# Mutating a minibinder against a GreA/GreB family elongation factor

Our target is a GreA/GreB family elongation factor from an unclassified Jatrophihabitans, possibly just one domain of it.

Target sequence: MTMIVPSLSPSAHAALAARLEDLQAQRTQTAIESIPPGGSGDAADHAGNVEALIRLGELDARIAALQVQLQAPITEAPAAQVAEIGSLVTLRFSDDDEDQQFLIGLVEQAAPGVEVITPTSPLGAVLLGAQPGDELTYRVASGASMTVTLLEIAG

Starting binder: MSEKEKKLEEIRKLAKEIEKELNEKYKKLNWRIEIEVYDAGSYGFVIYVSLKHKKKDIYKEFPIWVESNVSLEEIRKNVTRMVDIFIGDLEKNQ

The predicted pose of the binder on its target:
Amino acid sequence: MTMIVPSLSPSAHAALAARLEDLQAQRTQTAIESIPPGGSGDAADHAGNVEALIRLGELDARIAALQVQLQAPITEAPAAQVAEIGSLVTLRFSDDDEDQQFLIGLVEQAAPGVEVITPTSPLGAVLLGAQPGDELTYRVASGASMTVTLLEIAG
Amino acid sequence: MSEKEKKLEEIRKLAKEIEKELNEKYKKLNWRIEIEVYDAGSYGFVIYVSLKHKKKDIYKEFPIWVESNVSLEEIRKNVTRMVDIFIGDLEKNQ
Repeated sequence: MTMIVPSLSPSAHAALAARLEDLQAQRTQTAIESIPPGGSGDAADHAGNVEALIRLGELDARIAALQVQLQAPITEAPAAQVAEIGSLVTLRFSDDDEDQQFLIGLVEQAAPGVEVITPTSPLGAVLLGAQPGDELTYRVASGASMTVTLLEIAG
Repeated sequence: MSEKEKKLEEIRKLAKEIEKELNEKYKKLNWRIEIEVYDAGSYGFVIYVSLKHKKKDIYKEFPIWVESNVSLEEIRKNVTRMVDIFIGDLEKNQ
């Protein structure tokens, strides 16, 4: 089985960069919380400090992984308007009256404001090659058939 | 209790309800679903979902980012949909 090599549309790159900035802010705040205060009144017990240090380690690992992902090549917009790996697509599910935006990509590309559909999922598979206006059907593992309309491909 | 802390508690209560519902929905397919909610600073919240197969060596974890002002109904729909999508992927690509 061939592994999918990640690439990023400009929109996906921007979303991952925003995630990196958010993680770096979280790391800064978590580092402040790991320092025992000399005064009264907050999370300065022993268990709290250990938990903050564990979170710092987890944040550092995530930050490093995201920095590597951001080195992925940025794919220019395609000449044809079809959904492909790296596309940011706007979908309307038949059971919902709100539009939702998704990146077609790897789960590790999820970021604040960017949800991911993997291209190997039933939904992802029907999206590949689809054009705005297409109505697509896929099946969830529980057995139900779902319908979605591809509204837009950002680019 | 701050407004953010109250919302976090509400989302955590909802997450337990969703967790129970999804575990029942996917019980016959042997999935165990766990959901945890964390404060995501100025963005809002992050919901981490883990999917573990009870009989195969399959594990997946993914985040769902939610803004501070998102409704509980939108959270429920979004979490349920993302679990359906990722379980569908894992079932298809054994």

Nothing here is measured in a lab: every structure and every outcome is a computed prediction.

## 1. Leu29Lys

We begin with Leu29Lys, and the predicted effect on affinity is detrimental. This puts a charge in place of a hydrophobic side chain in the binder's first helix. Neither version docks convincingly, so we have no contacts to explain the drop. The starting design remains the current lead.

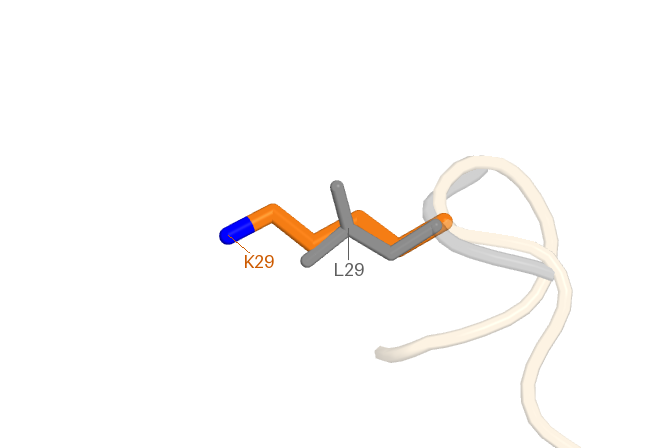
Leu29Lys, old binder overlaid on the new pose, with old side chains gray, new ones orange and target residues blue, though none is near enough to draw here. Dashes in these pictures mark polar contacts in a single prediction; some don't hold up in repeat predictions, and the text doesn't count them.

## 2. Ile64Asn + Arg81Lys

Ile64Asn + Arg81Lys goes down as a likely looser binder than the current lead. The binder's third strand gains a polar residue, and its second helix keeps a positive charge. Placement on the target stays uncertain, and we cannot separate the mutations.

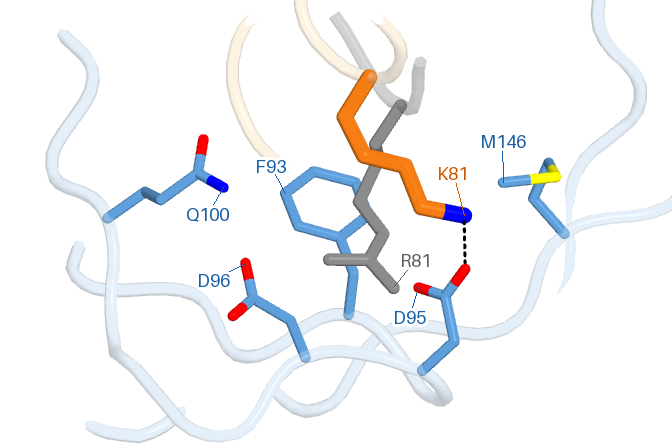
Arg81Lys with target Phe93, Asp95, Asp96, Gln100 and Met146.

## 3. Arg81Lys + Asp89Glu

Given Arg81Lys + Asp89Glu, we expect binding to fall short of the current lead. Both swaps preserve charge in the second helix, and again there is no reliable pose to interpret. Arg81Lys recurs, but never alone, so we cannot single it out.

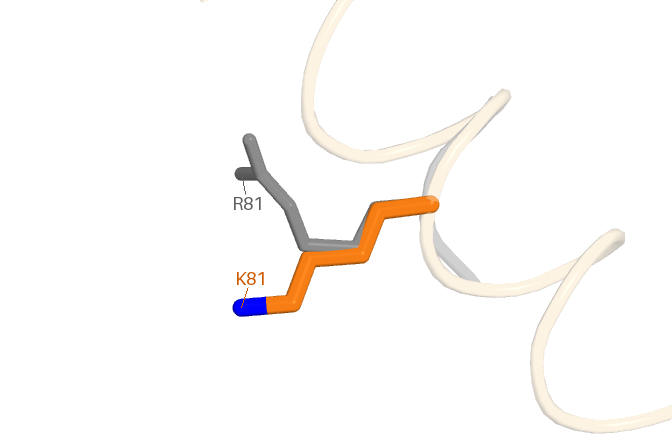
Arg81Lys, old binder overlaid on the new pose, with no target residue in range.

## 4. Glu74Arg

Set Glu74Arg against the current lead, and its predicted binding is far superior. Now we have a credible complex. Arg74, in the binder's second helix, forms salt bridges with target Asp96 and Glu98 and rests against Glu98. A glutamate would presumably be repelled by this acidic loop, whereas arginine complements it. This mutant becomes the current lead.

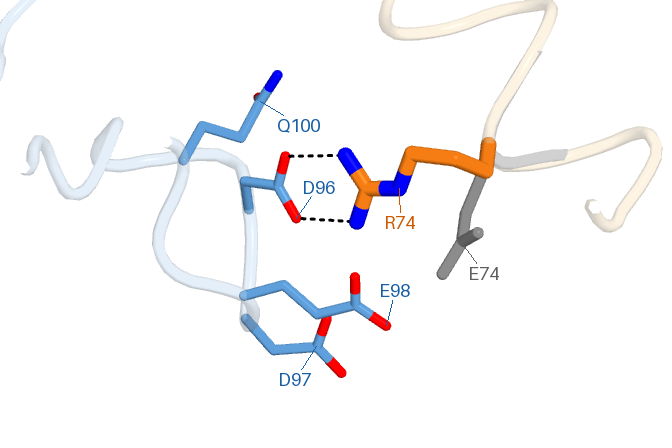
Glu74Arg with target Asp96, Asp97, Glu98 and Gln100, old binder overlaid on the new pose.

## 5. Lys25Ile + Asp89Ser

Lys25Ile + Asp89Ser will presumably bind much more weakly than the current lead. In the first helix, Lys25 lies against target Ser142, which isoleucine only grazes. Binder Asp89 hydrogen-bonds to target Thr118, Thr120 and the Ser121 backbone; of those bonds, serine keeps only Thr120. Binder Lys92 and Pro63 also lose contacts, although Arg81 gains packing on target Asp96. Either mutation could be responsible.

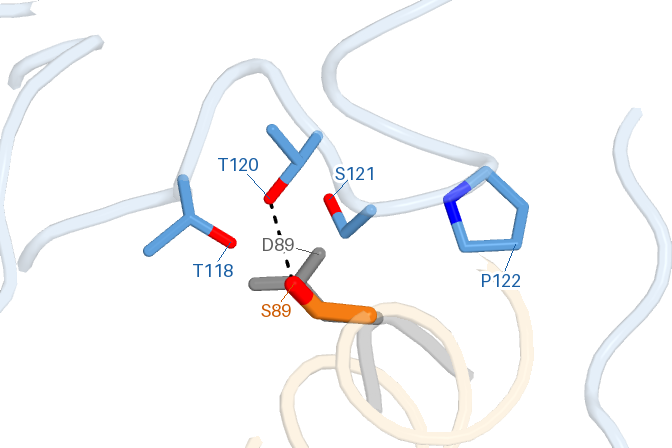
Asp89Ser with target Thr118, Thr120, Ser121 and Pro122.

## 6. Tyr43Lys

For Tyr43Lys, the computed effect on affinity is strongly detrimental. Tyr43, on the binder's second strand, sits against target Arg62 and Pro112 and hydrogen-bonds to the Gly113 backbone. Lysine gives all that up and meets target Gln26 instead, while binder Pro63 leaves target Ala110. A flat ring probably suits the proline better than a flexible, charged chain.

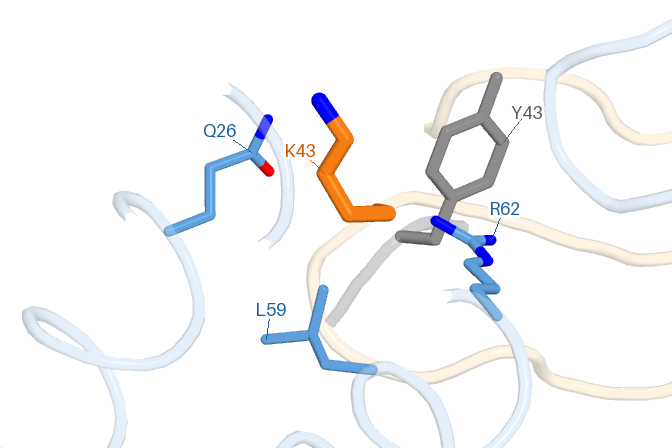
Tyr43Lys with target Gln26, Leu59 and Arg62, old binder overlaid on the new pose.

## 7. Asp89Ser

Asp89Ser alone goes down as likely much looser than the current lead. The mutant no longer docks reliably, so this mutation is damaging even without Lys25Ile. Aspartate's carboxylate can accept hydrogen bonds from both hydroxyls and backbone along the target's Thr118 to Ser121 loop. Serine, shorter and neutral, probably cannot span that network.

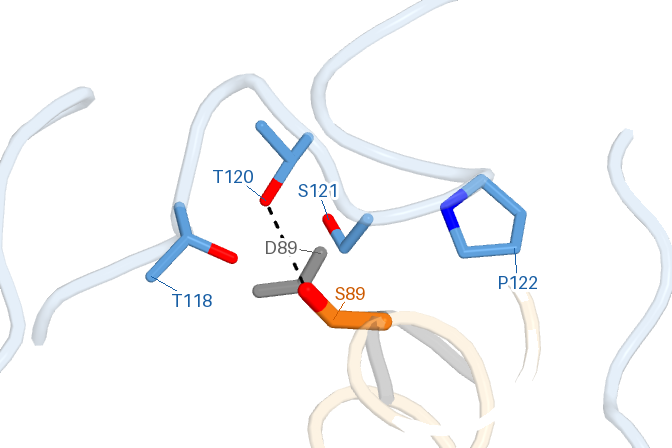
Asp89Ser beside target Thr118, Thr120, Ser121 and Pro122.

## 8. Leu29Phe

Given Leu29Phe, we expect binding to fall well short of the current lead. Leucine nestles against target Ala141, whereas phenylalanine meets Ser142. Binder Lys25 loses Ser142, and binder Tyr26 loses both Ala141 and Ser142. The larger ring seems to push its neighbours off this loop.

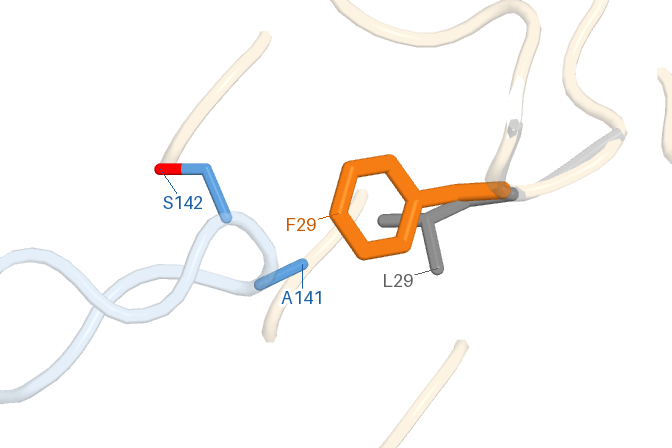
Leu29Phe with target Ala141 and Ser142, old binder overlaid on the new pose.

## 9. Gly88Glu

Against the current lead, Gly88Glu is predicted to be far inferior in binding. Yet look at what it gains. Glycine, in the second helix, only skims target Pro122 and Ala141; glutamate presses against both, plus Val140, and hydrogen-bonds to the Ala141 backbone.

Meanwhile, binder Asp89 loses its bond to the target's Ser121 backbone, and binder Lys25 and Glu91 lose packing. My inference is that a long, charged side chain crowds this largely nonpolar spot.

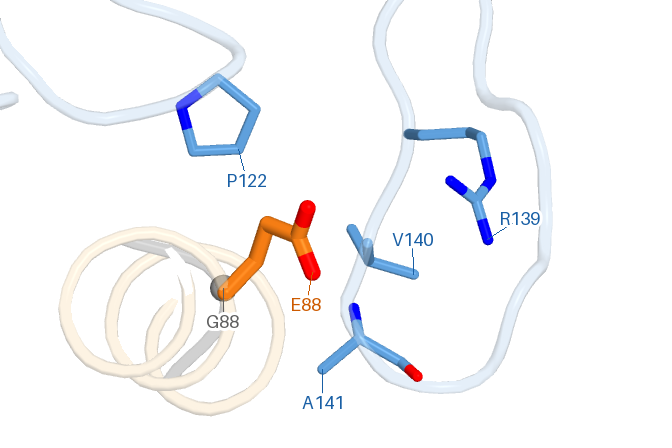
Gly88Glu with target Pro122, Arg139, Val140 and Ala141, old binder overlaid on the new pose.

## 10. Arg81Tyr + Gly88Arg

Arg81Tyr + Gly88Arg will presumably bind much more weakly than the current lead. Arg81 lies on target Phe93, pairs with Asp95 and Asp96, and hydrogen-bonds to Gln100. Tyrosine cannot supply that charge, and arginine at 88 again brings bulk where glycine had none. Either could hurt, but the mutant has no dependable pose to tell us.

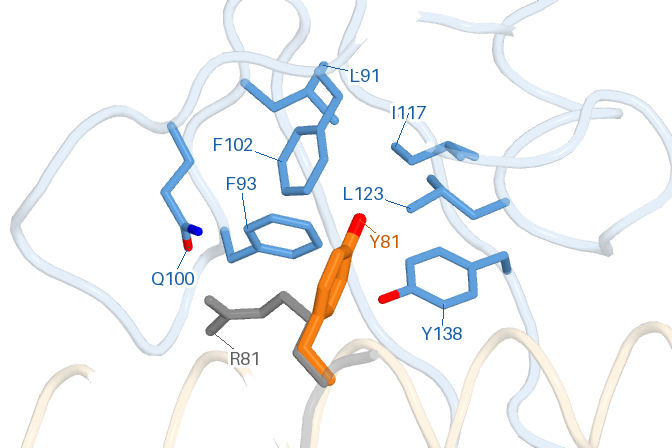
Arg81Tyr with target residues including Phe93, Gln100, Phe102 and Ile117, mutant overlaid on the earlier pose.

## 11. Phe86Trp

For Phe86Trp, the predicted effect on affinity is strongly detrimental. From the second helix, both rings contact target Val107 and Thr118, and the only loss is binder Tyr26 against target Ala141. The wider indole may shift the binder, but the contacts hardly explain so large a drop.

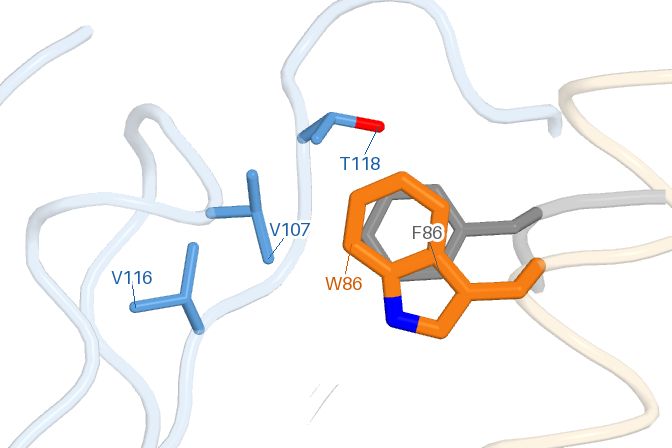
Phe86Trp with target Val107, Val116 and Thr118.

## 12. Met82Phe

We put Met82Phe down as likely much looser than the current lead. Met82, also in the second helix, only brushes target Phe102 and Val116, yet with phenylalanine the docking becomes uncertain. Perhaps a rigid ring cannot fit where a flexible methionine does.

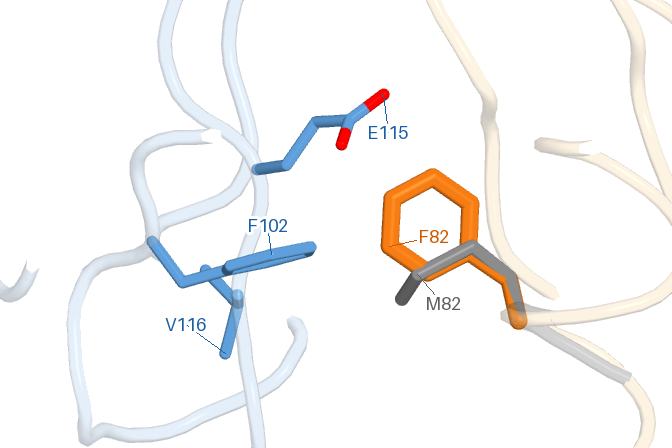
Met82Phe with target Phe102, Glu115 and Val116, mutant overlaid on the earlier pose.

## 13. Arg74Tyr

Given Arg74Tyr, binding is expected to fall far below the current lead. The salt bridges to target Asp96 and Glu98 disappear, and tyrosine leans on Gln100 instead. Binder Lys77 loses Asp96 too, and binder Glu91 and Lys92 lose packing. New contacts, from binder Lys60 to target Val107 and binder Asn78 to target Glu115, apparently cannot compensate. This suggests position 74 needs positive charge, beyond simply shedding glutamate.

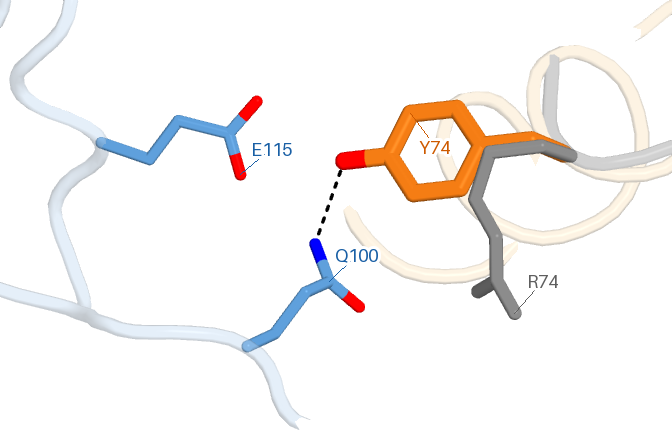
Arg74Tyr with target Gln100 and Glu115, old binder overlaid on the new pose.

## 14. Arg74Lys + Lys92Thr

Set against the current lead, Arg74Lys + Lys92Thr is inferior in predicted binding. Lysine at 74 keeps the salt bridge to target Glu98 but misses Asp96, perhaps because it lacks arginine's broad guanidinium group. Further along the helix, Lys92 hydrogen-bonds to the target's Thr120 backbone and lies against Pro122; threonine scarcely reaches either. We cannot divide the cost between them.

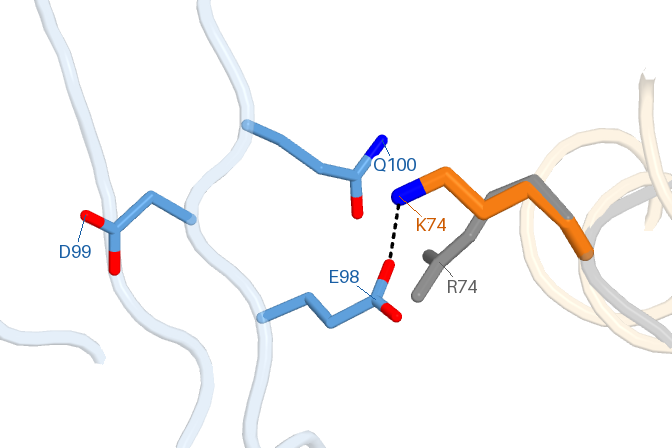
Arg74Lys with target Glu98, Asp99 and Gln100, old binder overlaid on the new pose.

## 15. Lys77Arg

Lys77Arg will presumably bind much more weakly than the current lead. This second-helix position stays positive, but trades its salt bridge with target Asp96 for a hydrogen bond to the Asp95 backbone. So geometry seems to matter alongside charge, though that exchange may not explain the whole drop.

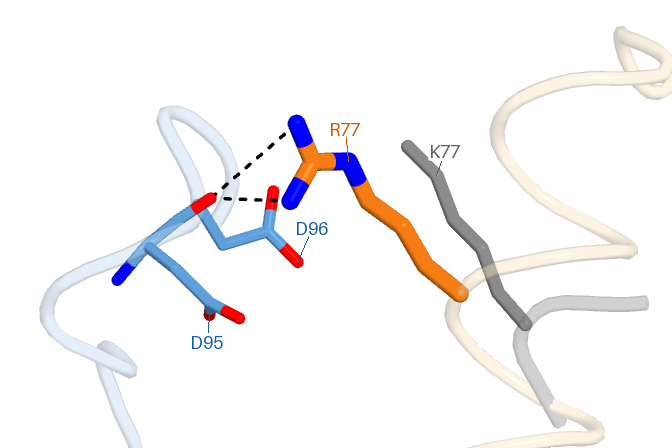
Lys77Arg with target Asp95 and Asp96.

## 16. Phe86Tyr + Ile87Val

For Phe86Tyr + Ile87Val, the predicted effect on affinity is beneficial. Tyr86 keeps phenylalanine's packing against target Val107 and Thr118 and adds a hydrogen bond to the Val116 backbone. Next door, valine just grazes target Ala141, as isoleucine did. A hydroxyl reaching the target's strand, without tryptophan's width, is a plausible explanation, but neither mutation is tested alone. This mutant becomes the current lead.

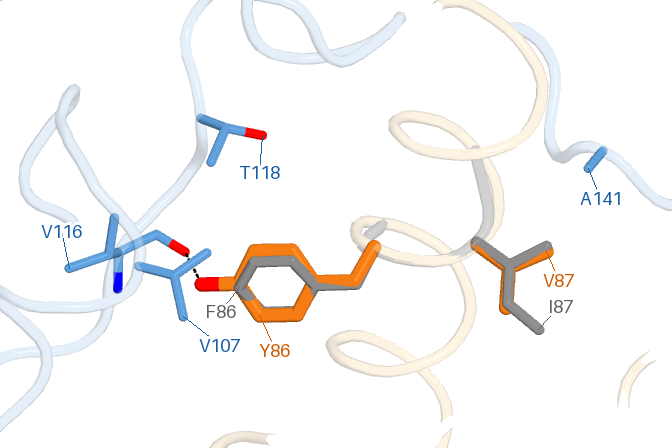
Phe86Tyr + Ile87Val with target Val107, Val116, Thr118 and Ala141, old binder overlaid on the new pose.

## What this target wants

Our best design carries Glu74Arg + Phe86Tyr + Ile87Val. It has a confidently modelled interface and is predicted to bind far better than the start.

Final binder: MSEKEKKLEEIRKLAKEIEKELNEKYKKLNWRIEIEVYDAGSYGFVIYVSLKHKKKDIYKEFPIWVESNVSLERIRKNVTRMVDIYVGDLEKNQ

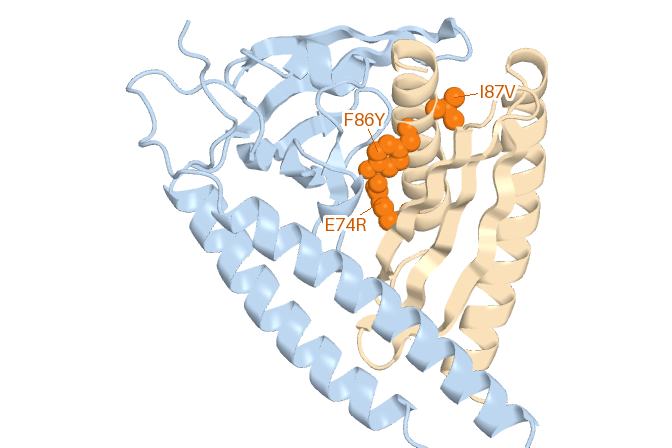
The final complex, with the target pale blue, the binder pale orange and the mutated side chains as orange spheres.

The predictions favor an interface carried mainly by the binder's second helix. At one end, they favor positive charges facing target Asp95, Asp96 and Glu98: arginine at 74, lysine at 77 and arginine at 81, with Asn78 bonding to target Gln100.

In the middle, the model places binder Ile85 against target Ile117 and Leu123, and favors a single ring at 86, tyrosine in our best design. At the far end, it favors Asp89 for the target's Thr118 to Ser121 loop, supported by binder Lys92 and Asn93 bonding to the Thr120 backbone.

On the flanks, binder Tyr43, Pro63 and Trp65 cover target Ala110 to Gly113, while binder Lys25, Tyr26 and Leu29 cover target Ala141 and Ser142. Here the predictions favor keeping the aromatic at 43 and leucine at 29.

As for what to avoid, they argue against an acidic or neutral residue at 74, arginine at 77, lysine at 43 and serine at 89. They also argue against phenylalanine at 29 or 82, tryptophan at 86, and long, charged replacements for Gly88.